Mutating a nanobody against an antibiotic biosynthesis monooxygenase

The target is an antibiotic biosynthesis monooxygenase from Alphaproteobacteria, or possibly one domain of it: MKRRGRRRARPLGRNRGGTGMLYLVATLKTVTGERAAVVAAARPCIEATRQEPGCLRYDLFESVTDPDLLTFIEAWEDEAALARHGTMPHVLAWRAASAPHRTTTQLEIIFPDRVEVR

The binder is a nanobody with this starting sequence: QVQLQESGGGLVQAGGSLRLSCAASGTTISYYASGWYRQAPGKERELVAGILTDGSTIYADSVKGRFTISRDNAKNTVYLQMNSLKPEDTAVYYCAVALSDDLYDTSWGFYWGQGTQVTVSS

Modelled complex:
Amino acid sequence: MKRRGRRRARPLGRNRGGTGMLYLVATLKTVTGERAAVVAAARPCIEATRQEPGCLRYDLFESVTDPDLLTFIEAWEDEAALARHGTMPHVLAWRAASAPHRTTTQLEIIFPDRVEVR
Amino acid sequence: QVQLQESGGGLVQAGGSLRLSCAASGTTISYYASGWYRQAPGKERELVAGILTDGSTIYADSVKGRFTISRDNAKNTVYLQMNSLKPEDTAVYYCAVALSDDLYDTSWGFYWGQGTQVTVSS
């Protein structure tokens, strides 16, 4: 039995081939001295994103050793949920507000075989 | 391990046509916005044509009426049909997949192909 209260198991056809839970790690370098401005711009996007159907996790972290480095760690129920996220007004607003304060961005999309929570 | 592979570039006379293809693997292209971009020597990379997640299309003014972007979901492939080609269309053409519908800010959330050369002779 799963650890959370859940509805009954879905019919056999509930799985869609090629879609499953995924993580996204976005590593952002900020213009020197502007990390706080990027964090402030991100807060409304974080709040709104956590309300999206299919958003399992959406967290922003500051590097303790590099004052110009930020990392998003996200988890999505499936690729379709991540794709819908990219169309949201709060995402588009975040991209516009942060753009003058960012220098480089790296995206890693992780399709795990298994995730265990202990 | 998203990979985008462009093909269909080459040398063509002015007034001619080419069809570029971008085959994607490691992602489902119909979930995302896609675009064709080009970069001529000494110039910035520019958006040529885009197809958004809802299927709507956008074009640079310089190619409207001559170029058509399309998507074949069964083949996981994006196309650029280029007609009435001009020497000014000479560039390396790049396919991209975007994690948002913002095809103009390319600094975040983009996968890129390696590019295919299009050369239009006068």

Residues are numbered sequentially along each chain, without an antibody numbering scheme. The nanobody's CDR1 and CDR2 loops meet a helical stretch of the target that includes E79, A80, A83 and T87. CDR3 reaches target G86, the arginines R95 and R102, and a largely nonpolar strand surface bearing L28, T105, L107 and I109.

All structures and binding effects here are model predictions, so experiments might show something different. Each round mutates the current lead, initially the starting nanobody, and is compared with it. Mutations always refer to binder residues.

Round 1. Y32R and D101A are made together. In CDR1, Y32 hydrogen-bonds to target E79 and rests against E79 and A83, while in CDR3 the backbone of D101 hydrogen-bonds to that of target G86. Predicted binding is much weaker, and the pair is dropped. No reliable bound structure emerges, and this round alone cannot separate the two mutations.

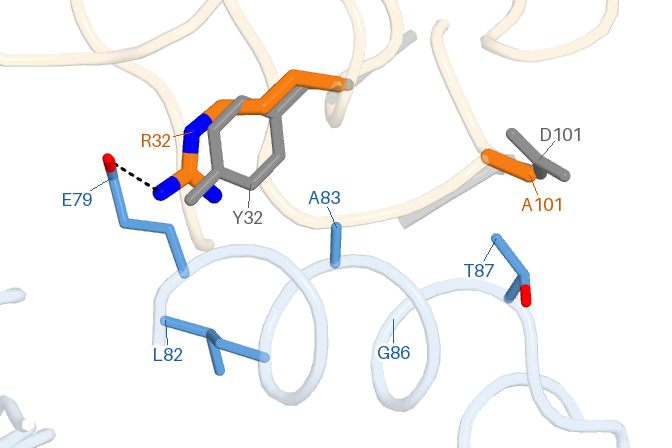
Y32R and D101A near target E79, A83 and G86, with old side chains gray, new ones orange and target residues blue. Here and below, any dashes link polar atoms that lie close in one sampled model; the text counts only contacts that most of the models share.

Round 2. Y31F removes the hydroxyl from a ring lying against target E79, A80 and A83. Alongside it, W108K replaces a CDR3 tryptophan that touches target L28, F72, W94, R95, R102, T105 and L107. The pair is predicted to diminish binding sharply, leaving the nanobody's placement uncertain. W108K is the likelier cause, since it puts a charge where a broad ring covered nonpolar surface.

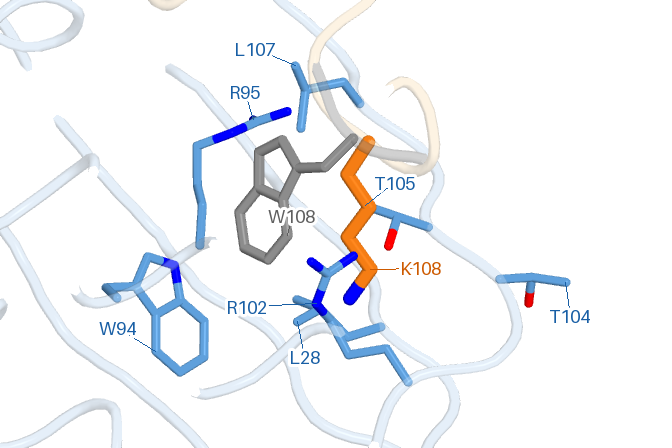
W108K overlaid on the earlier design's pose, among target L28, W94, R95 and L107.

Round 3. D101A is tested alone, at the residue whose backbone bonds to target G86. Predicted binding is far weaker, with no dependable model of the complex. This mutation could therefore account for round 1. Alanine can make the same backbone bond, so the contacts do not explain the loss.

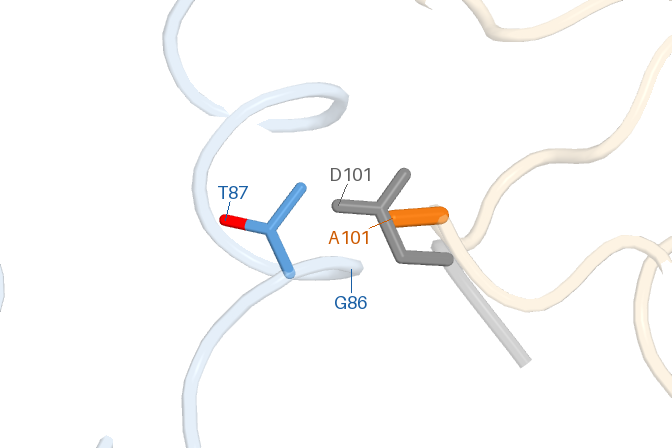
D101A beside target G86 and T87.

Round 4. Y32W enlarges the ring that lies on target E79 and A83 and hydrogen-bonds to E79. Predicted binding is essentially unchanged, so the starting design remains the current lead. W32 loses the hydrogen bond but reaches target L82, and binder D101 now touches target T87. The extra packing may simply offset the lost bond.

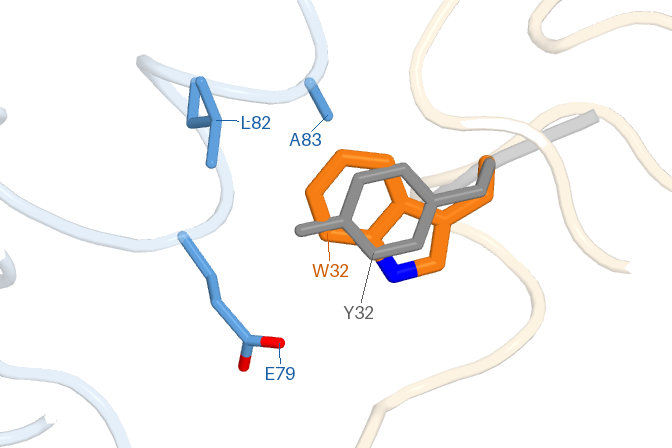
Y32W with target E79, L82 and A83.

Round 5. Y31L and Y32R replace both CDR1 tyrosines, which cover target E79, A80 and A83, with Y32 also hydrogen-bonding to E79. Predicted binding is stronger, and this variant becomes the current lead. R32 forms a salt bridge with E79, L31 only grazes the two alanines, and binder D101 gains contact with target T87. The charge pairing is a plausible reason, though neither mutation is tested alone.

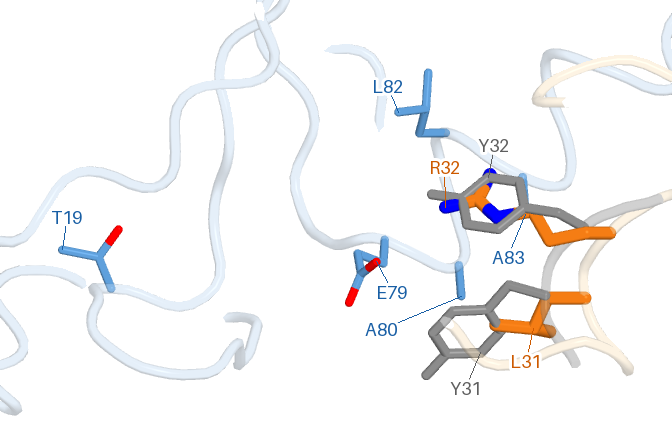
Y31L and Y32R facing target E79, A80 and A83.

Round 6. I29L changes a CDR1 residue with no consistent target contact, and L99Y changes a CDR3 leucine resting on target I109. Together they are predicted to diminish binding and are discarded. L29 still makes no lasting contact, while Y99 touches target L82 and L107 instead of I109. The ring may fit less well, or the change at 29 may disturb CDR1.

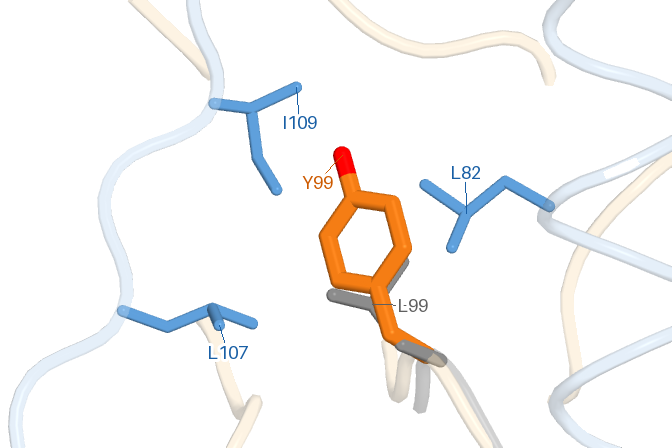
L99Y with target L82, L107 and I109.

Round 7. G109L adds a side chain to a CDR3 glycine that just brushes target L107. The result is much weaker predicted binding and no well-defined complex. Leucine may be too bulky here, or the loop may need a backbone shape that glycine adopts more easily.

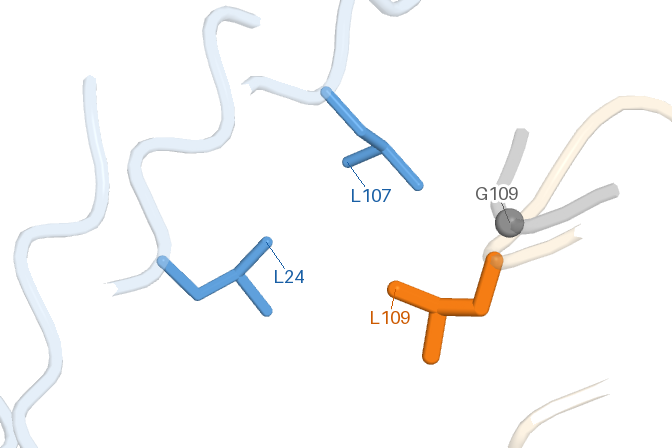
G109L near target L24 and L107.

Round 8. S100F replaces a CDR3 serine that sits against target G86 and hydrogen-bonds to target R95. It is predicted to boost binding and joins the current lead. F100 lies against V91 and R95. Elsewhere, binder S107 gains a backbone hydrogen bond to target T105, and binder D102 loses its packing against R95. Covering the valine and the arginine's long side chain probably outweighs the serine's hydrogen bond.

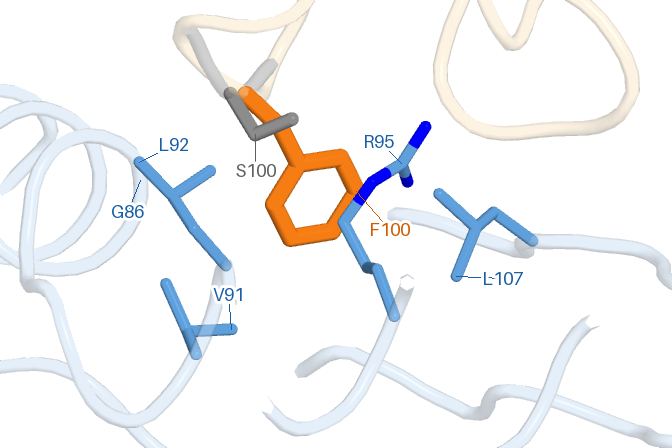
S100F with target G86, V91 and R95.

Round 9. F100N and D101Q alter neighboring residues, the first touching target V91 and R95, the second target G86 and T87. Predicted binding is far weaker, without a trustworthy pose, and both are set aside. Losing the ring or the aspartate could be responsible, as could losing both.

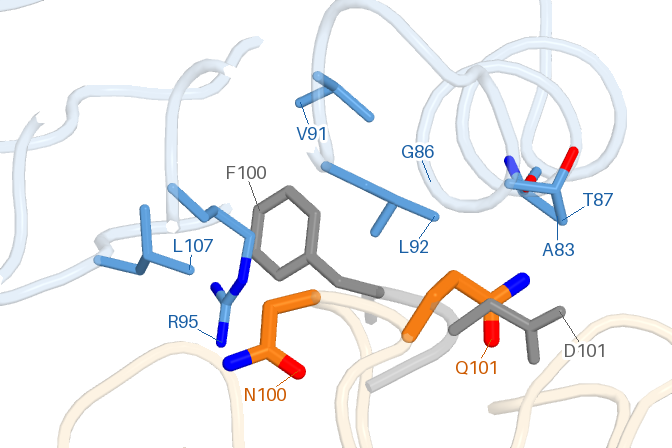
F100N and D101Q overlaid on the earlier design's pose, near target G86, T87, V91 and R95.

Round 10. D101A is tried with L31, R32 and F100 in place. Here the aspartate bonds to target G86 through its backbone and also leans on T87. The mutation is predicted to diminish binding greatly, and the complex cannot be modelled with confidence. The mutations kept so far apparently do not make the aspartate dispensable.

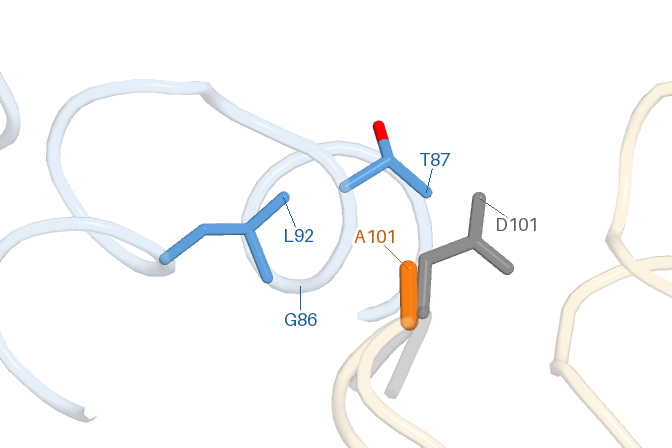
D101A near target G86, T87 and L92.

Round 11. T53Y puts a larger side chain in CDR2, where threonine touches target T87. Predicted binding is stronger, so Y53 is carried forward. The tyrosine keeps the T87 contact and extends to A83. Those small side chains likely leave room for a ring to lie along the helix.

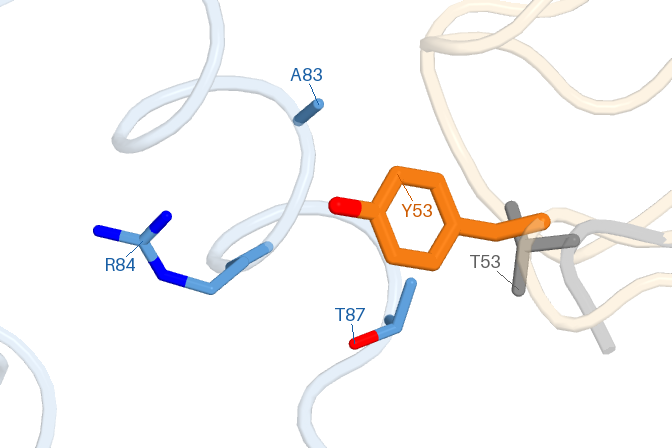
T53Y beside target A83, R84 and T87.

Round 12. D101A is made in the lead that now includes Y53, with D101 still contacting target G86 and T87. Once more, predicted binding is much weaker. This time the structure is informative: A101 keeps both contacts, but neighboring binder D102 loses its salt bridge to target R95. The aspartate at 101 may help shape CDR3 so that its neighbors meet the target.

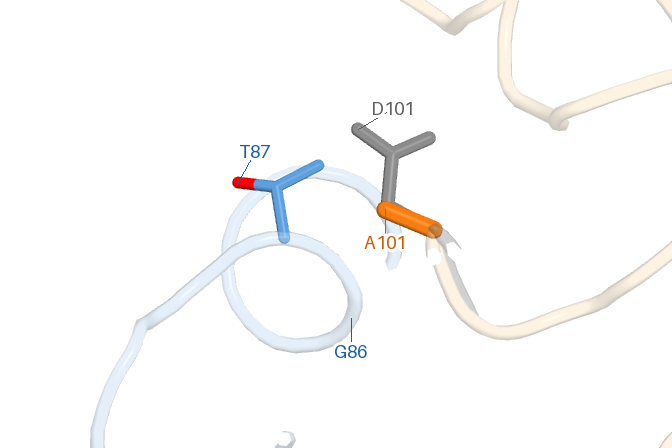
D101A with target G86 and T87.

Round 13. Y111W enlarges a CDR3 ring that makes only glancing contact with target I109. Predicted binding stays about level, and the current lead keeps Y111. W111 sits more fully on I109, and binder W108 gains a backbone hydrogen bond to target R95. These added contacts bring no clear predicted benefit, for reasons the structure does not reveal.

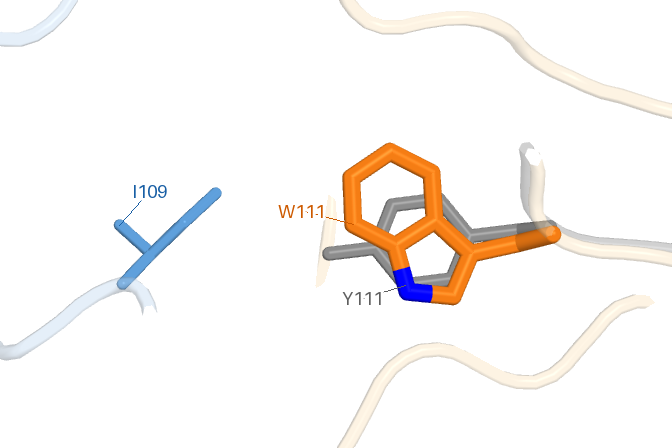
Y111W next to target I109.

Round 14. W108D replaces the tryptophan nestled among target L28, R95, R102, T105 and L107. It is predicted to diminish binding severely, and no convincing pose remains. Despite the nearby arginines, a negative charge does not stand in for the ring. With round 2, this suggests that the position needs nonpolar bulk.

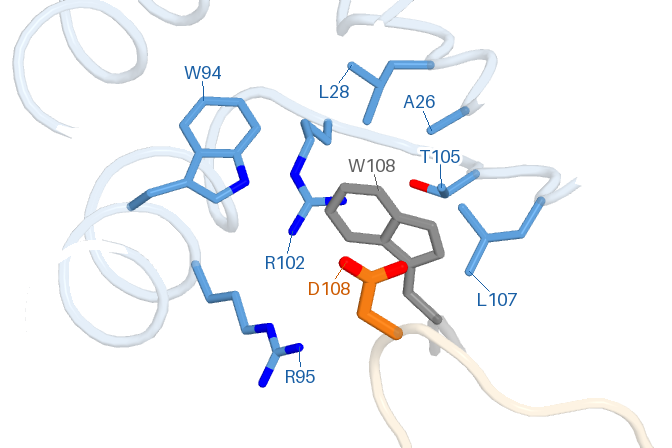
W108D among target L28, R95, R102, T105 and L107.

Round 15. F100R replaces the ring on target V91 and R95, while Y111W changes the residue skimming target I109. Predicted binding is far weaker, with the binder's position unresolved, so neither is kept. Because Y111W alone was neutral in this same lead, F100R is the probable cause. It gives up aromatic packing and would bring a positive charge close to R95.

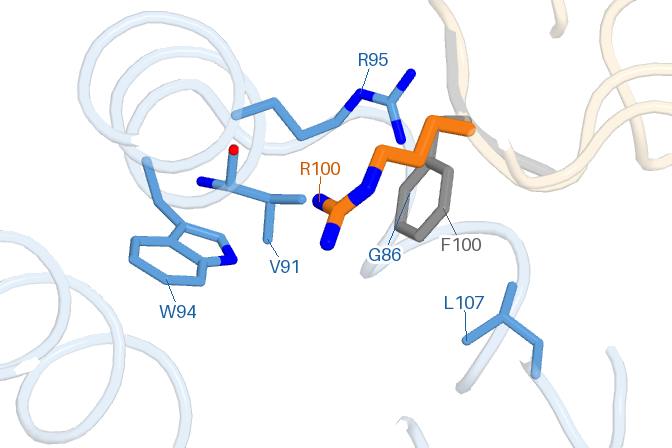
F100R overlaid on the earlier design's pose, near target V91, W94 and R95.

Round 16. S107P changes a CDR3 serine in light contact with target R102 and T105. Much weaker predicted binding follows, with no reliable pose, and the serine stays. Proline restricts the backbone and lacks an amide hydrogen, so it may distort the loop immediately before W108.

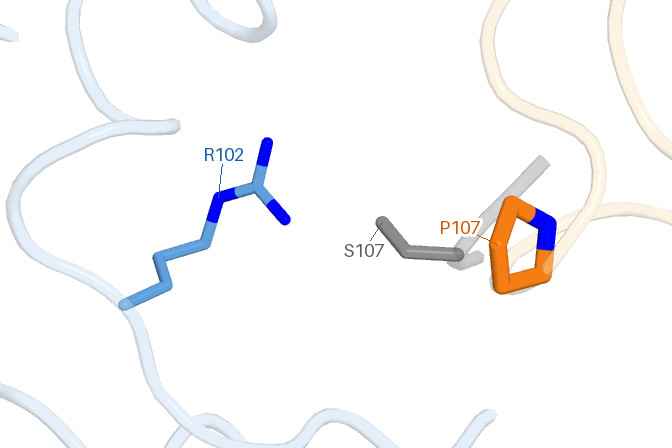
S107P overlaid on the earlier design's pose, beside target R102.

The best design is the lead from round 11, carrying Y31L, Y32R, T53Y and S100F. Its predicted binding is much stronger than that of the starting nanobody, although the modelled interface is only moderately certain.

Its sequence is: QVQLQESGGGLVQAGGSLRLSCAASGTTISLRASGWYRQAPGKERELVAGILYDGSTIYADSVKGRFTISRDNAKNTVYLQMNSLKPEDTAVYYCAVALFDDLYDTSWGFYWGQGTQVTVSS

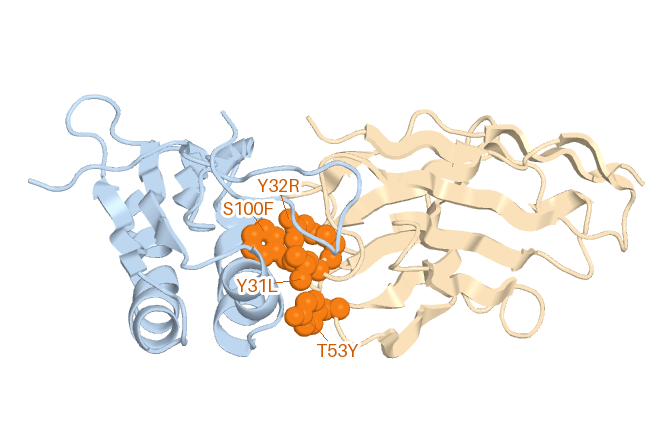
The final complex, with the target pale blue, the binder pale orange and side chains that differ from the start as orange spheres.

The predictions favor a binder anchored through CDR3, with a large aromatic at 108 against target L28, T105 and L107, and phenylalanine at 100 over target V91 and R95. They favor aspartate at 101, whose backbone bonds to target G86. In the best model, binder D102 and D105 also form salt bridges with target R95, and D105 with R102, though neither was mutated. Along the target helix, the preferred arrangement is tyrosine at 53 across A83 and T87, with leucine at 31 and arginine at 32 together, the latter pairing with E79.

The predictions argue against charge at 108, alanine at 101, proline at 107, leucine at 109 and probably arginine at 100. Larger rings at 32 and 111 offer no clear gain, and leucine at 99, on target I109, is the safer choice, though tyrosine there was tried only with another mutation.